The binder, a nanobody, covers a compact face of its target made mostly of strand residues, with a loop turn and the chain's last residues at the edges. Greasy side chains sit in the middle of this face, and charged and polar groups lie close by. The target is 5-hydroxyisourate hydrolase from Vibrio, an enzyme of uric acid breakdown.

Target, 5-hydroxyisourate hydrolase: MPTISCHVLDTAQGLPAPNIDVSLFVLGQQQPIATGITDIDGRVVLDTSNQSIESNTLQLRFYTADYCLAQYKSAFYPFVDVHFTVDPEQRYHIPLLLSPYAYSTYRGS

Starting nanobody: QVQLVESGGGLVQPGGSLRLSCAASGFTFSRSDMYWVRQAPGKGPEWLSHMKGGSGAIKYTDSVKGRFTISRDNAKNTLYLQMNSLKPDDTAVYYCVALVFGDDPEFYWGQGTQVTVSS

Here is the predicted structure of the unmutated complex.
């Protein structure tokens, strides 16, 4: 099972982004296979230990709306979806660098 | 190791000017987003301005817009804040902050420099 971790930073304010709900999906499935909430440092690990993953494509959804409304007074990004491919037993670290009208992501380690 | 060292703070009268500097080392300065943040006594941190790595895009908070100017010199690995028309409310410790990319992105803070605006 792949290990998935995320780190959300608010690059407009220079602060981590806490309390963002994050869901992990297998591509094409409507129910998440793992969920979590970013902590005070903007971090979350998605536990896939009880899942059998038949597809090599996963999707993260970061539910950014409440954070953006509270911090930016608007939610141009009500959520952010990141699709990526995985191999079994690999580690994937997925930062999200969020601002009012831009985001970026990359594979960390 | 990432290091940020602020300097140029001091005592100044209202309406005066100061130029802060932040010497950076231990990372690729030109690619980092750079920030100025201040903290007045008994208050939380207040974001003032940032400059994006790469594009160089600049933003200011409303309270300093028109009075403060952020700039950088990539050849000297140095970030600057020119502060004009200083007010007593600008009294604070001023911090240089860098967003450094890598295996995990992180904000690094300098030690701060004191600015005091008083008659």
């Amino acid at each position: 099972m792949p290990t998935i971790s995320c780190h959300v930073l608010d690059t407009a304010q220079g602060l981590p982004a806490p309390n963002i709900d994050v869901s992990l999906f297998v591509l094409g499935q409507q129910q998440p296979i793992a969920t979590g909430i970013t902590d005070i440092d903007g971090r979350v690990v998605l536990d896939t230990s009880n899942q059998s993953i038949e597809s090599n494509t996963l999707q993260l959804r970061f539910y950014t709306a409440d954070y953006c409304l509270a911090q930016y007074k608007s939610a141009f990004y009500p959520f952010v979806d990141v699709h990526f491919t995985v191999d079994p037993e690999q580690r994937y670290h997925i930062p999200l660098l969020l601002s009012p009208y831009a985001y970026s992501t990359y594979r960390g380690s | 190791q990432v290091q940020l060292v602020e300097s140029g703070g001091g005592l100044v009268q209202p309406g005066g000017s100061l130029r802060l500097s932040c010497a950076a080392s231990g990372f690729t300065f030109s690619r980092s987003d750079m920030y100025w943040v201040r903290q007045a006594p008994g208050k939380g941190p207040e974001w003032l301005s940032h400059m994006k790595g790469g594009s160089g895009a600049i933003k200011y908070t409303d309270s300093v817009k028109g009075r403060f100017t952020i700039s950088r010199d990539n050849a000297k690995n140095t970030l600057y804040l020119q502060m004009n028309s200083l007010k007593p409310d600008d009294t604070a410790v001023y911090y240089c902050v860098a967003l450094v990319f890598g295996d995990d992105p992180e904000f690094y803070w300098g030690q701060g420099t004191q600015v005091t605006v008083s008659s």

Residues are numbered sequentially along each chain. All structures and verdicts on binding here are computed, not measured, and whether any of these designs really binds is unknown.

On the target, H7, R43 and H93 form the polar part of the site, L9, L15, P95 and L97 the greasy part, and T11 to G14 a turn at one side. Y106 and S109 lie near the end of the chain. The binder reaches them mainly through CDR3, the loop holding residues 99 to 107, with help from Y35 in CDR1 and W47 in the framework. The starting nanobody is the first parent, and each mutant is compared with the parent of its moment.

## F101R

Would putting arginine at position 101 of the binder hurt the interaction with the target? No, it is predicted to help, and R101 carries forward into the parent. The position lies in CDR3, where F101 rests against the target's L97 and Y106, and R101 still touches both. Elsewhere W47 gains L15, while D104 loses its packing against H7. The gain may come from the positive charge that phenylalanine lacks, though no charged partner shows up in the contacts.

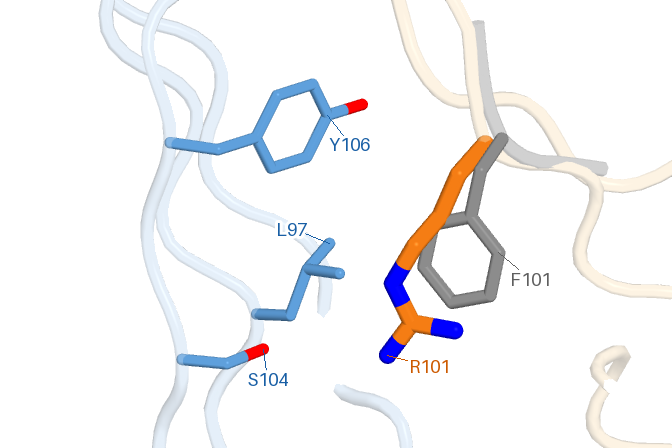
F101R, with the old side chain in gray, the new one in orange and target residues L97, S104 and Y106 in blue. Dashes in these pictures mark polar contacts in a single prediction; a bond that most other predictions lack is treated as absent in the text.

## Y35K

Set Y35K beside the parent: which binds the target more strongly? The parent does, by prediction, so Y35 stays. This CDR1 tyrosine hydrogen-bonds to the backbone of the target's T11 and lies against T11 and G14. K35 keeps a hydrogen bond to the T11 backbone and adds one to A12, but gives up the packing. The likely cost is the aromatic surface, which lysine's flexible, charged chain doesn't replace.

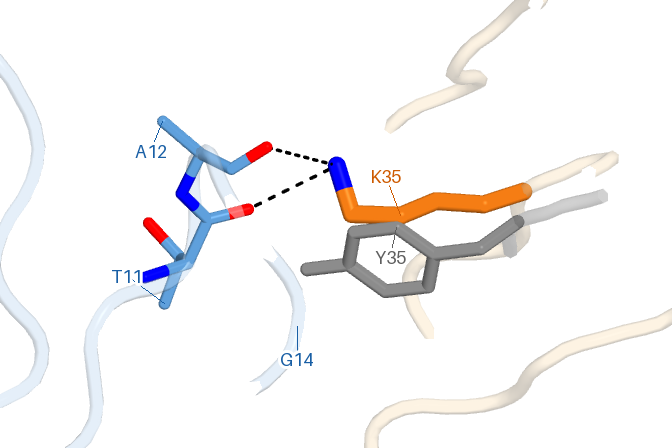
Y35K beside target residues T11, A12 and G14.

## L99I/E106P

What is this pair of CDR3 substitutions likely to do to binding? Diminish it greatly, according to the prediction, and the parent is unchanged. In the parent, L99 packs against T11 and E106 forms a salt bridge with the target's R43. The mutant has no reliably modelled pose, so its new contacts can't be read. Proline has no charge to offer R43, which may be part of the trouble, but the two substitutions can't be told apart here.

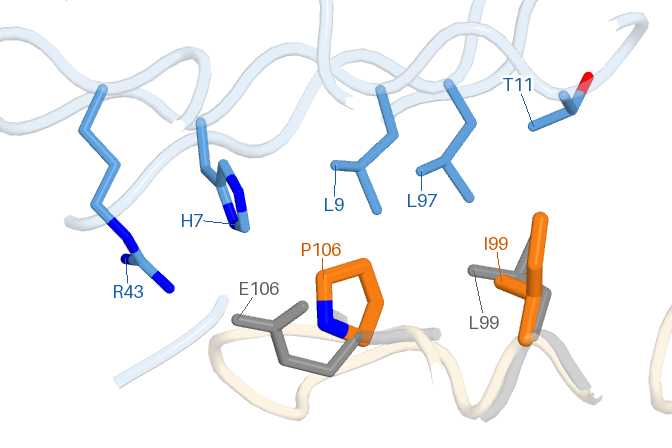
L99I/E106P laid onto the parent's pose, with target residues H7, L9, T11, R43 and L97.

## G53P

Does the G53P mutant outperform the parent at binding? Yes, it is predicted to, and P53 joins R101 in the new parent. Position 53 is in CDR2, and neither glycine nor proline makes a steady contact with the target. The one change listed at the interface is a loss, W47's contact with G14. The contacts therefore don't explain the improvement.

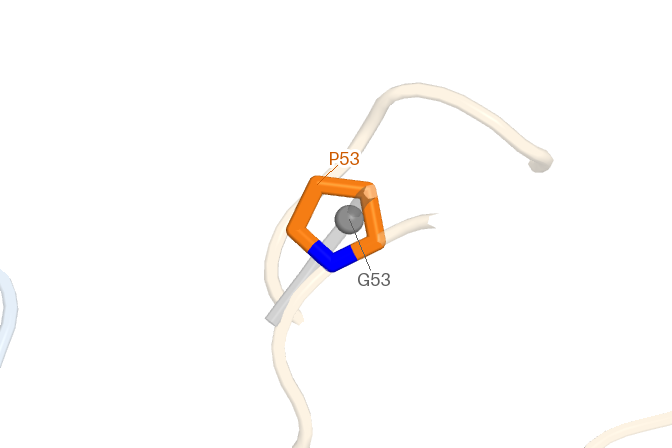
G53P, in a region where no target residue is close enough to be drawn.

## E106I

Is isoleucine at position 106 likely to weaken the hold on the target? Yes, the model expects weaker binding, and E106 is kept. Here the position is tested alone. E106 pairs with the target's R43 in a salt bridge, whereas I106 only grazes that residue. An uncharged side chain can't form a salt bridge, which probably accounts for the drop.

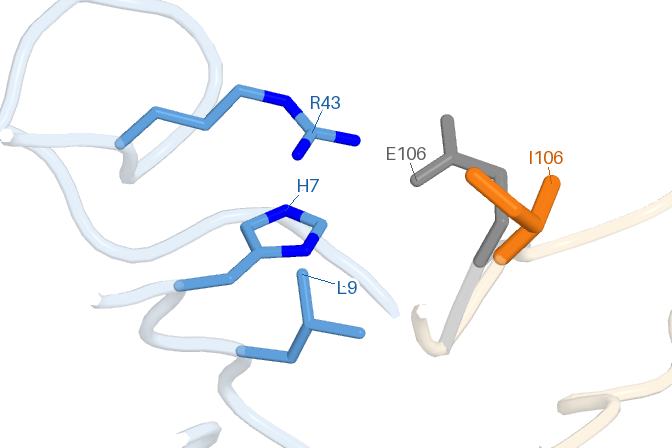
E106I near target residues H7, L9 and R43.

## Y35K/G102T

Lysine returns at position 35, now with threonine at 102 in CDR3: does this mutant or the parent rank higher? The parent, by a wide predicted margin, so neither substitution is kept. K35 holds its hydrogen bond to the T11 backbone but again loses the tyrosine's packing. T102 keeps the backbone hydrogen bond that G102 makes to the target's Y106. Next door, D103 loses its hydrogen bonds with S109, which may explain much of the fall. Y35K also did worse alone in an earlier parent, but G102T is never tested by itself.

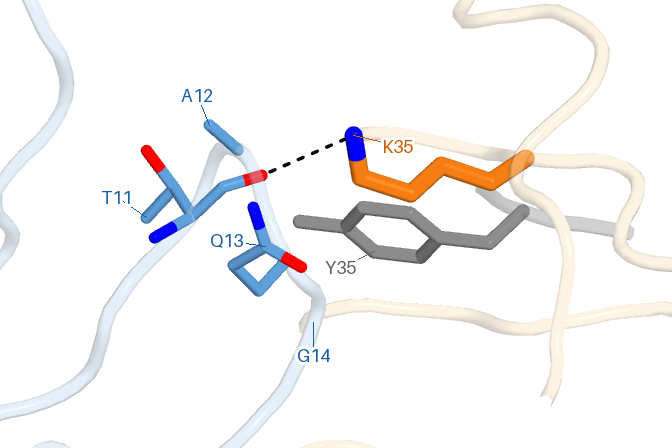
Y35K in the double mutant, with target residues T11, A12, Q13 and G14.

## R101Y

What might R101Y do to binding? Likely diminish it, and the predicted loss is large, so R101 stays. The contact list alone wouldn't suggest this. R101 lies against L97, and Y101 touches both L97 and Y106, while D104 and P105 pick up contacts with H7 and Y106. What disappears is the positive charge, a plausible reason given that F101 also ranked below R101.

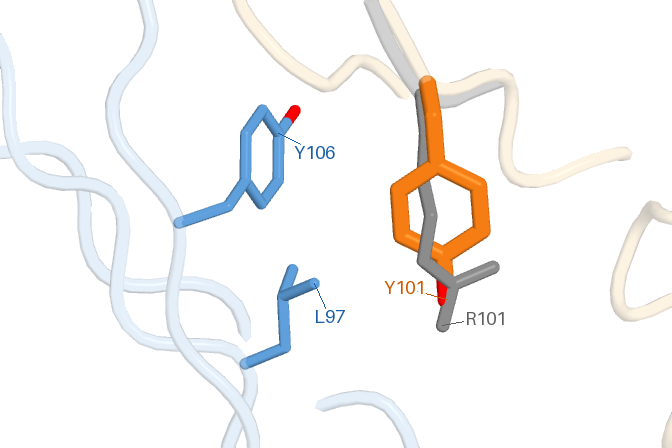
R101Y against target residues L97 and Y106.

## P105M/F107W

Does this double mutant bind better than the parent? No, it is predicted to do far worse, and both residues revert. P105 sits against L9, P95 and L97 while its backbone hydrogen-bonds to H7, and F107 fills in against L9, G14 and L15. Both belong to the greasy center of the interface. The mutant's pose is too uncertain to read, so the contacts can't say which substitution does the harm.

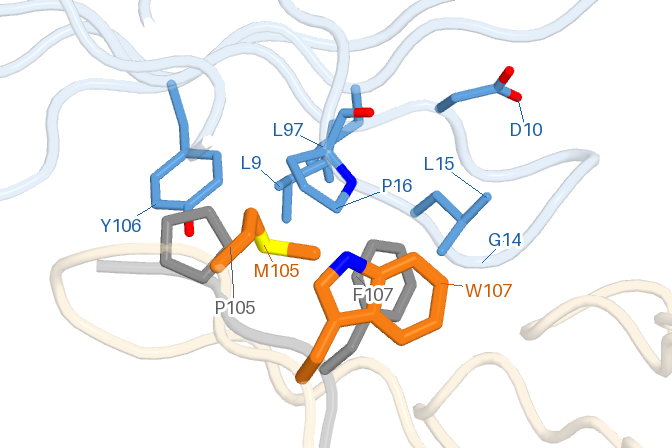
P105M/F107W laid onto the parent's pose, with target residues L9, D10, G14, L15, P16, L97 and Y106.

## R101K

Could swapping arginine for lysine at 101 harm the interaction? Probably not: the two are predicted to bind about equally, and the parent keeps R101. K101 rests on L97 just as R101 does. Both side chains are long and positively charged, which fits the idea that charge matters at this position.

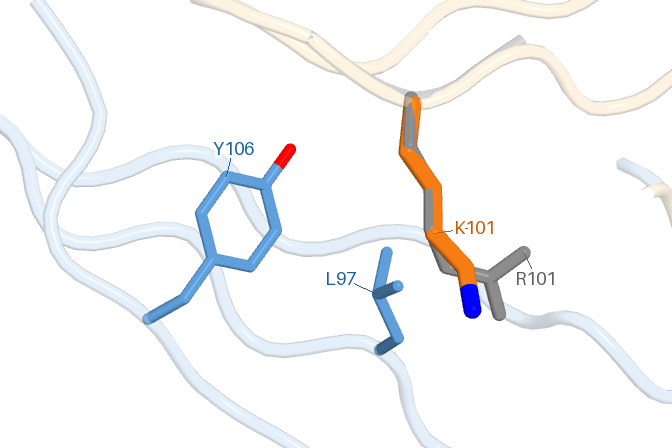
R101K near target residues L97 and Y106.

## L99V/F107L

Between this mutant and the parent, which is the stronger binder? The parent, by a large predicted margin, so L99 and F107 remain. V99 shifts from T11 to L9. L107 keeps G14 but loses L9 and L15, and P105 lets go of L9 too. W47 and D104 gain contacts with G14 and H7, evidently without making up the difference. Both new side chains are smaller, which may leave the greasy center less well filled, but the pair doesn't show which one matters more.

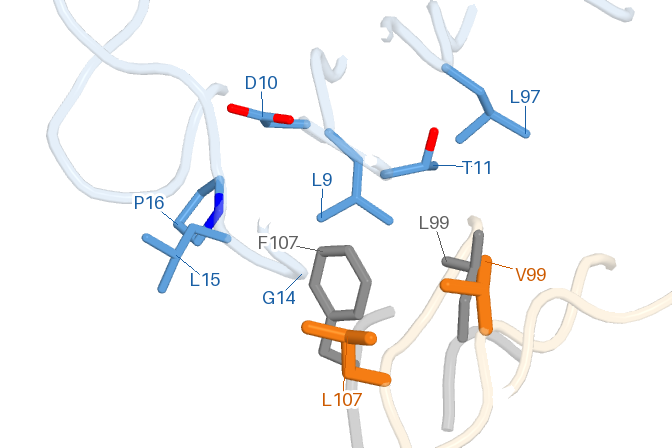
L99V/F107L with target residues L9, D10, T11, G14, L15, P16 and L97.

## F107Y

What is a tyrosine at 107 likely to do? Likely weaken binding, in the model's view, so F107 stays. Yet Y107 keeps the packing against L9, G14 and L15 and adds hydrogen bonds to the backbone of D10 and L15. R101 also gains a hydrogen bond to S104. These extra contacts don't explain the decline. One possibility is that a polar hydroxyl is costly in such a greasy spot.

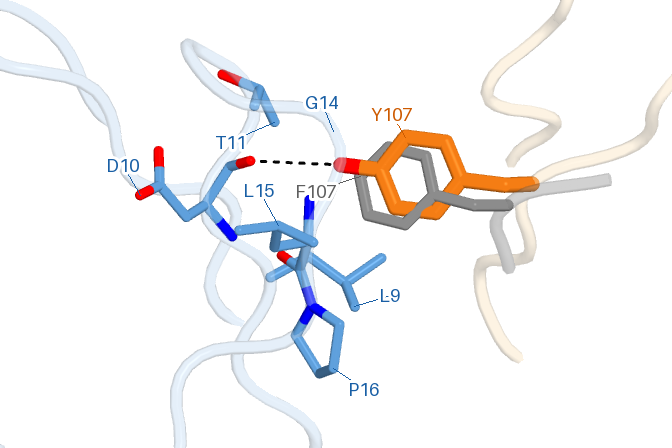
F107Y among target residues L9, D10, T11, G14, L15 and P16.

## K52E/G102M

Does a mutant with glutamate at 52 and methionine at 102 outperform the parent? Yes, it is predicted to bind more strongly, and both substitutions join R101 and P53 in the parent. E52, in CDR2, makes no steady contact with the target, and neither did K52. M102 preserves the backbone hydrogen bond to Y106, and F107 gains a contact with P16. That added contact may help, but the credit can't be divided between the two substitutions.

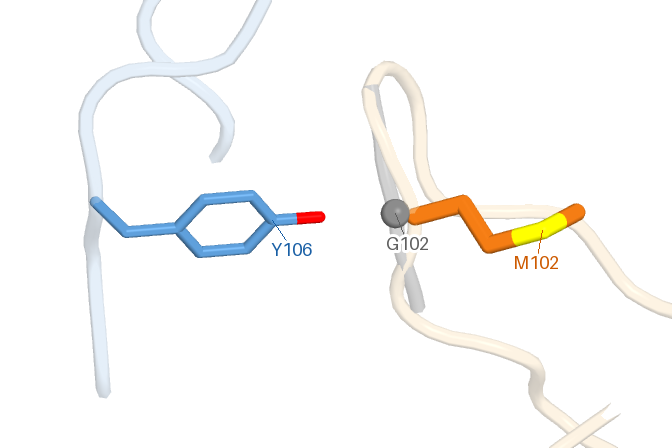
G102M beside target residue Y106.

## D33S/Y35N

Would this pair of CDR1 substitutions damage the interaction? Yes, severely, by prediction, and the parent stands. D33 only brushes T11, and S33 has no steady contact. Y35 loses more: its hydrogen bond to the T11 backbone and its packing against G14 give way to a faint touch on T11 from N35. W47 and F107 also lose L15 and P16. The smaller asparagine probably can't fill tyrosine's place, though D33S may add to the damage.

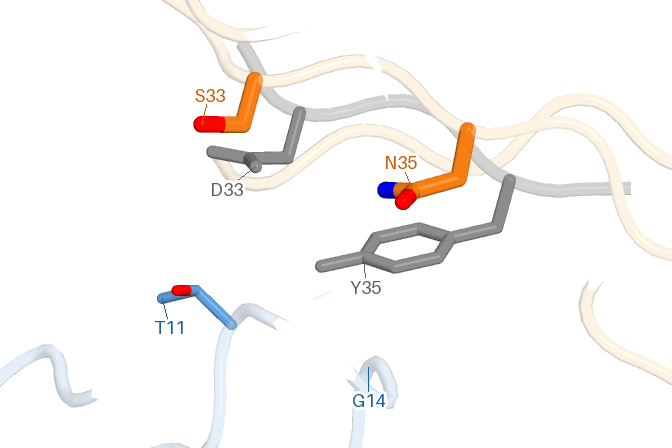
D33S/Y35N near target residues T11 and G14.

## D33N

With Y35 back in place, how does D33N rank against the parent? Far below it in the prediction, so D33 is retained. Both D33 and N33 make only slight contact with T11, and H50 even gains a hydrogen bond to the backbone of A12 along with packing there. The contacts don't account for the loss. Asparagine is close to aspartate in size but has no negative charge, so charge is the likelier factor.

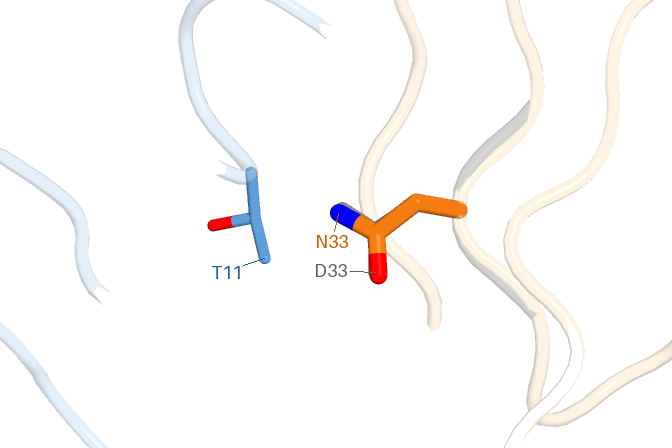
D33N near target residue T11.

## R101M

And methionine at 101, what would that do to binding? Likely diminish it, so R101 remains. M101 touches L97 and Y106, and Y35 gains packing against T11, while F107 loses P16. Methionine offers length without charge, and its predicted shortfall again points to the positive charge.

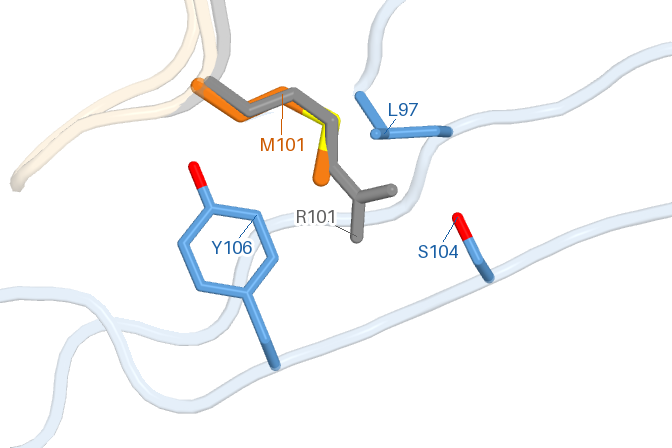
R101M with target residues L97, S104 and Y106.

## D103L/P105Q

Can this CDR3 double mutant beat the parent? No, it is predicted to fall far short, and both substitutions are dropped. D103 shares a backbone-to-backbone hydrogen bond with S109 and packs against it, while P105 holds H7, L9, P95 and L97. No trustworthy pose emerges for the mutant, so the blame can't be assigned.

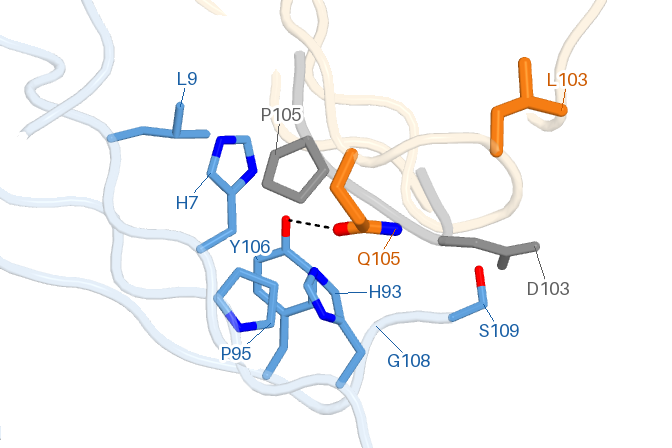
D103L/P105Q with target residues H7, L9, H93, P95, Y106, G108 and S109.

## L99Q/D103T

Is this last pair likely to hurt the interaction? Yes, badly, according to the model, and the parent is unchanged. L99 packs against T11, and D103 holds S109 as before. The mutant's pose is again unreliable. Glutamine is more polar than leucine and threonine lacks aspartate's charge, but either change could be responsible.

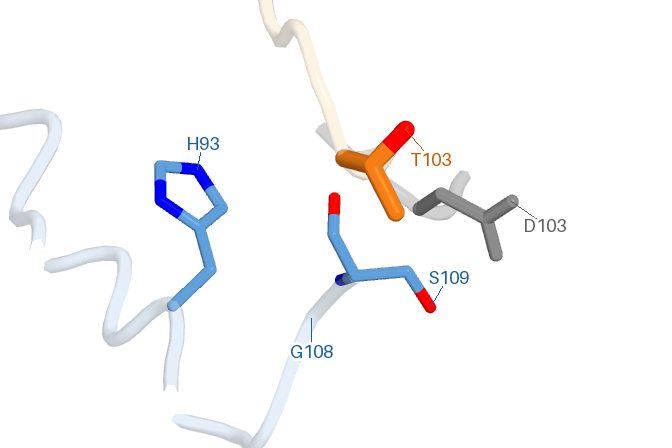
D103T laid onto the parent's pose, with target residues H93, G108 and S109.

## What this target wants from a binder

The overall best is the parent carrying K52E, G53P, F101R and G102M, predicted to bind far more strongly than the starting nanobody.

Final nanobody: QVQLVESGGGLVQPGGSLRLSCAASGFTFSRSDMYWVRQAPGKGPEWLSHMEPGSGAIKYTDSVKGRFTISRDNAKNTLYLQMNSLKPDDTAVYYCVALVRMDDPEFYWGQGTQVTVSS

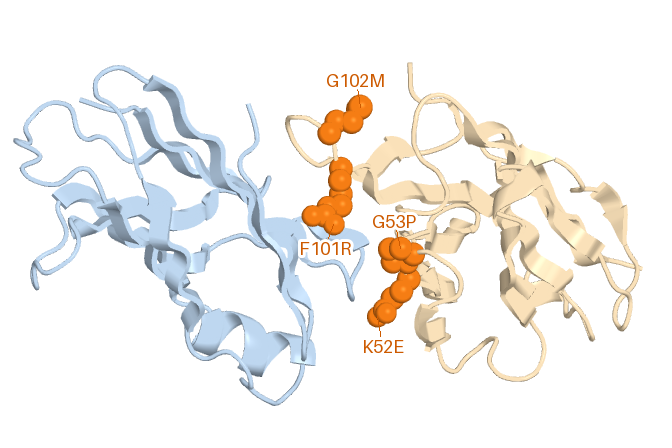
The whole final complex, target in pale blue and binder in pale orange, with side chains that differ from the start as orange spheres.

The predictions favor a positive charge at 101: arginine and lysine rank alike, while phenylalanine, tyrosine and methionine all trail. At 106 they favor an acid to pair with R43, and at 33 an acid too, although D33 hardly meets the target. Position 35 calls for tyrosine, which both packs and hydrogen-bonds beside T11 and G14. Position 107 calls for phenylalanine against L9, G14 and L15, since even tyrosine ranks lower.

The case is less certain for L99, D103 and P105. Every replacement there did far worse, but always alongside a second substitution. Keeping them is the cautious choice. D104, which reaches H7, R43 and H93, was never varied, so its importance rests on contacts alone.

Proline at 53 is favored without a visible reason, and E52 and M102 are supported only as a pair. What to avoid is clearer: uncharged side chains at 101 and 106, loss of the acid at 33, and loss of the aromatic ring at 35. Extra contacts are no guarantee either, as R101Y and F107Y both show.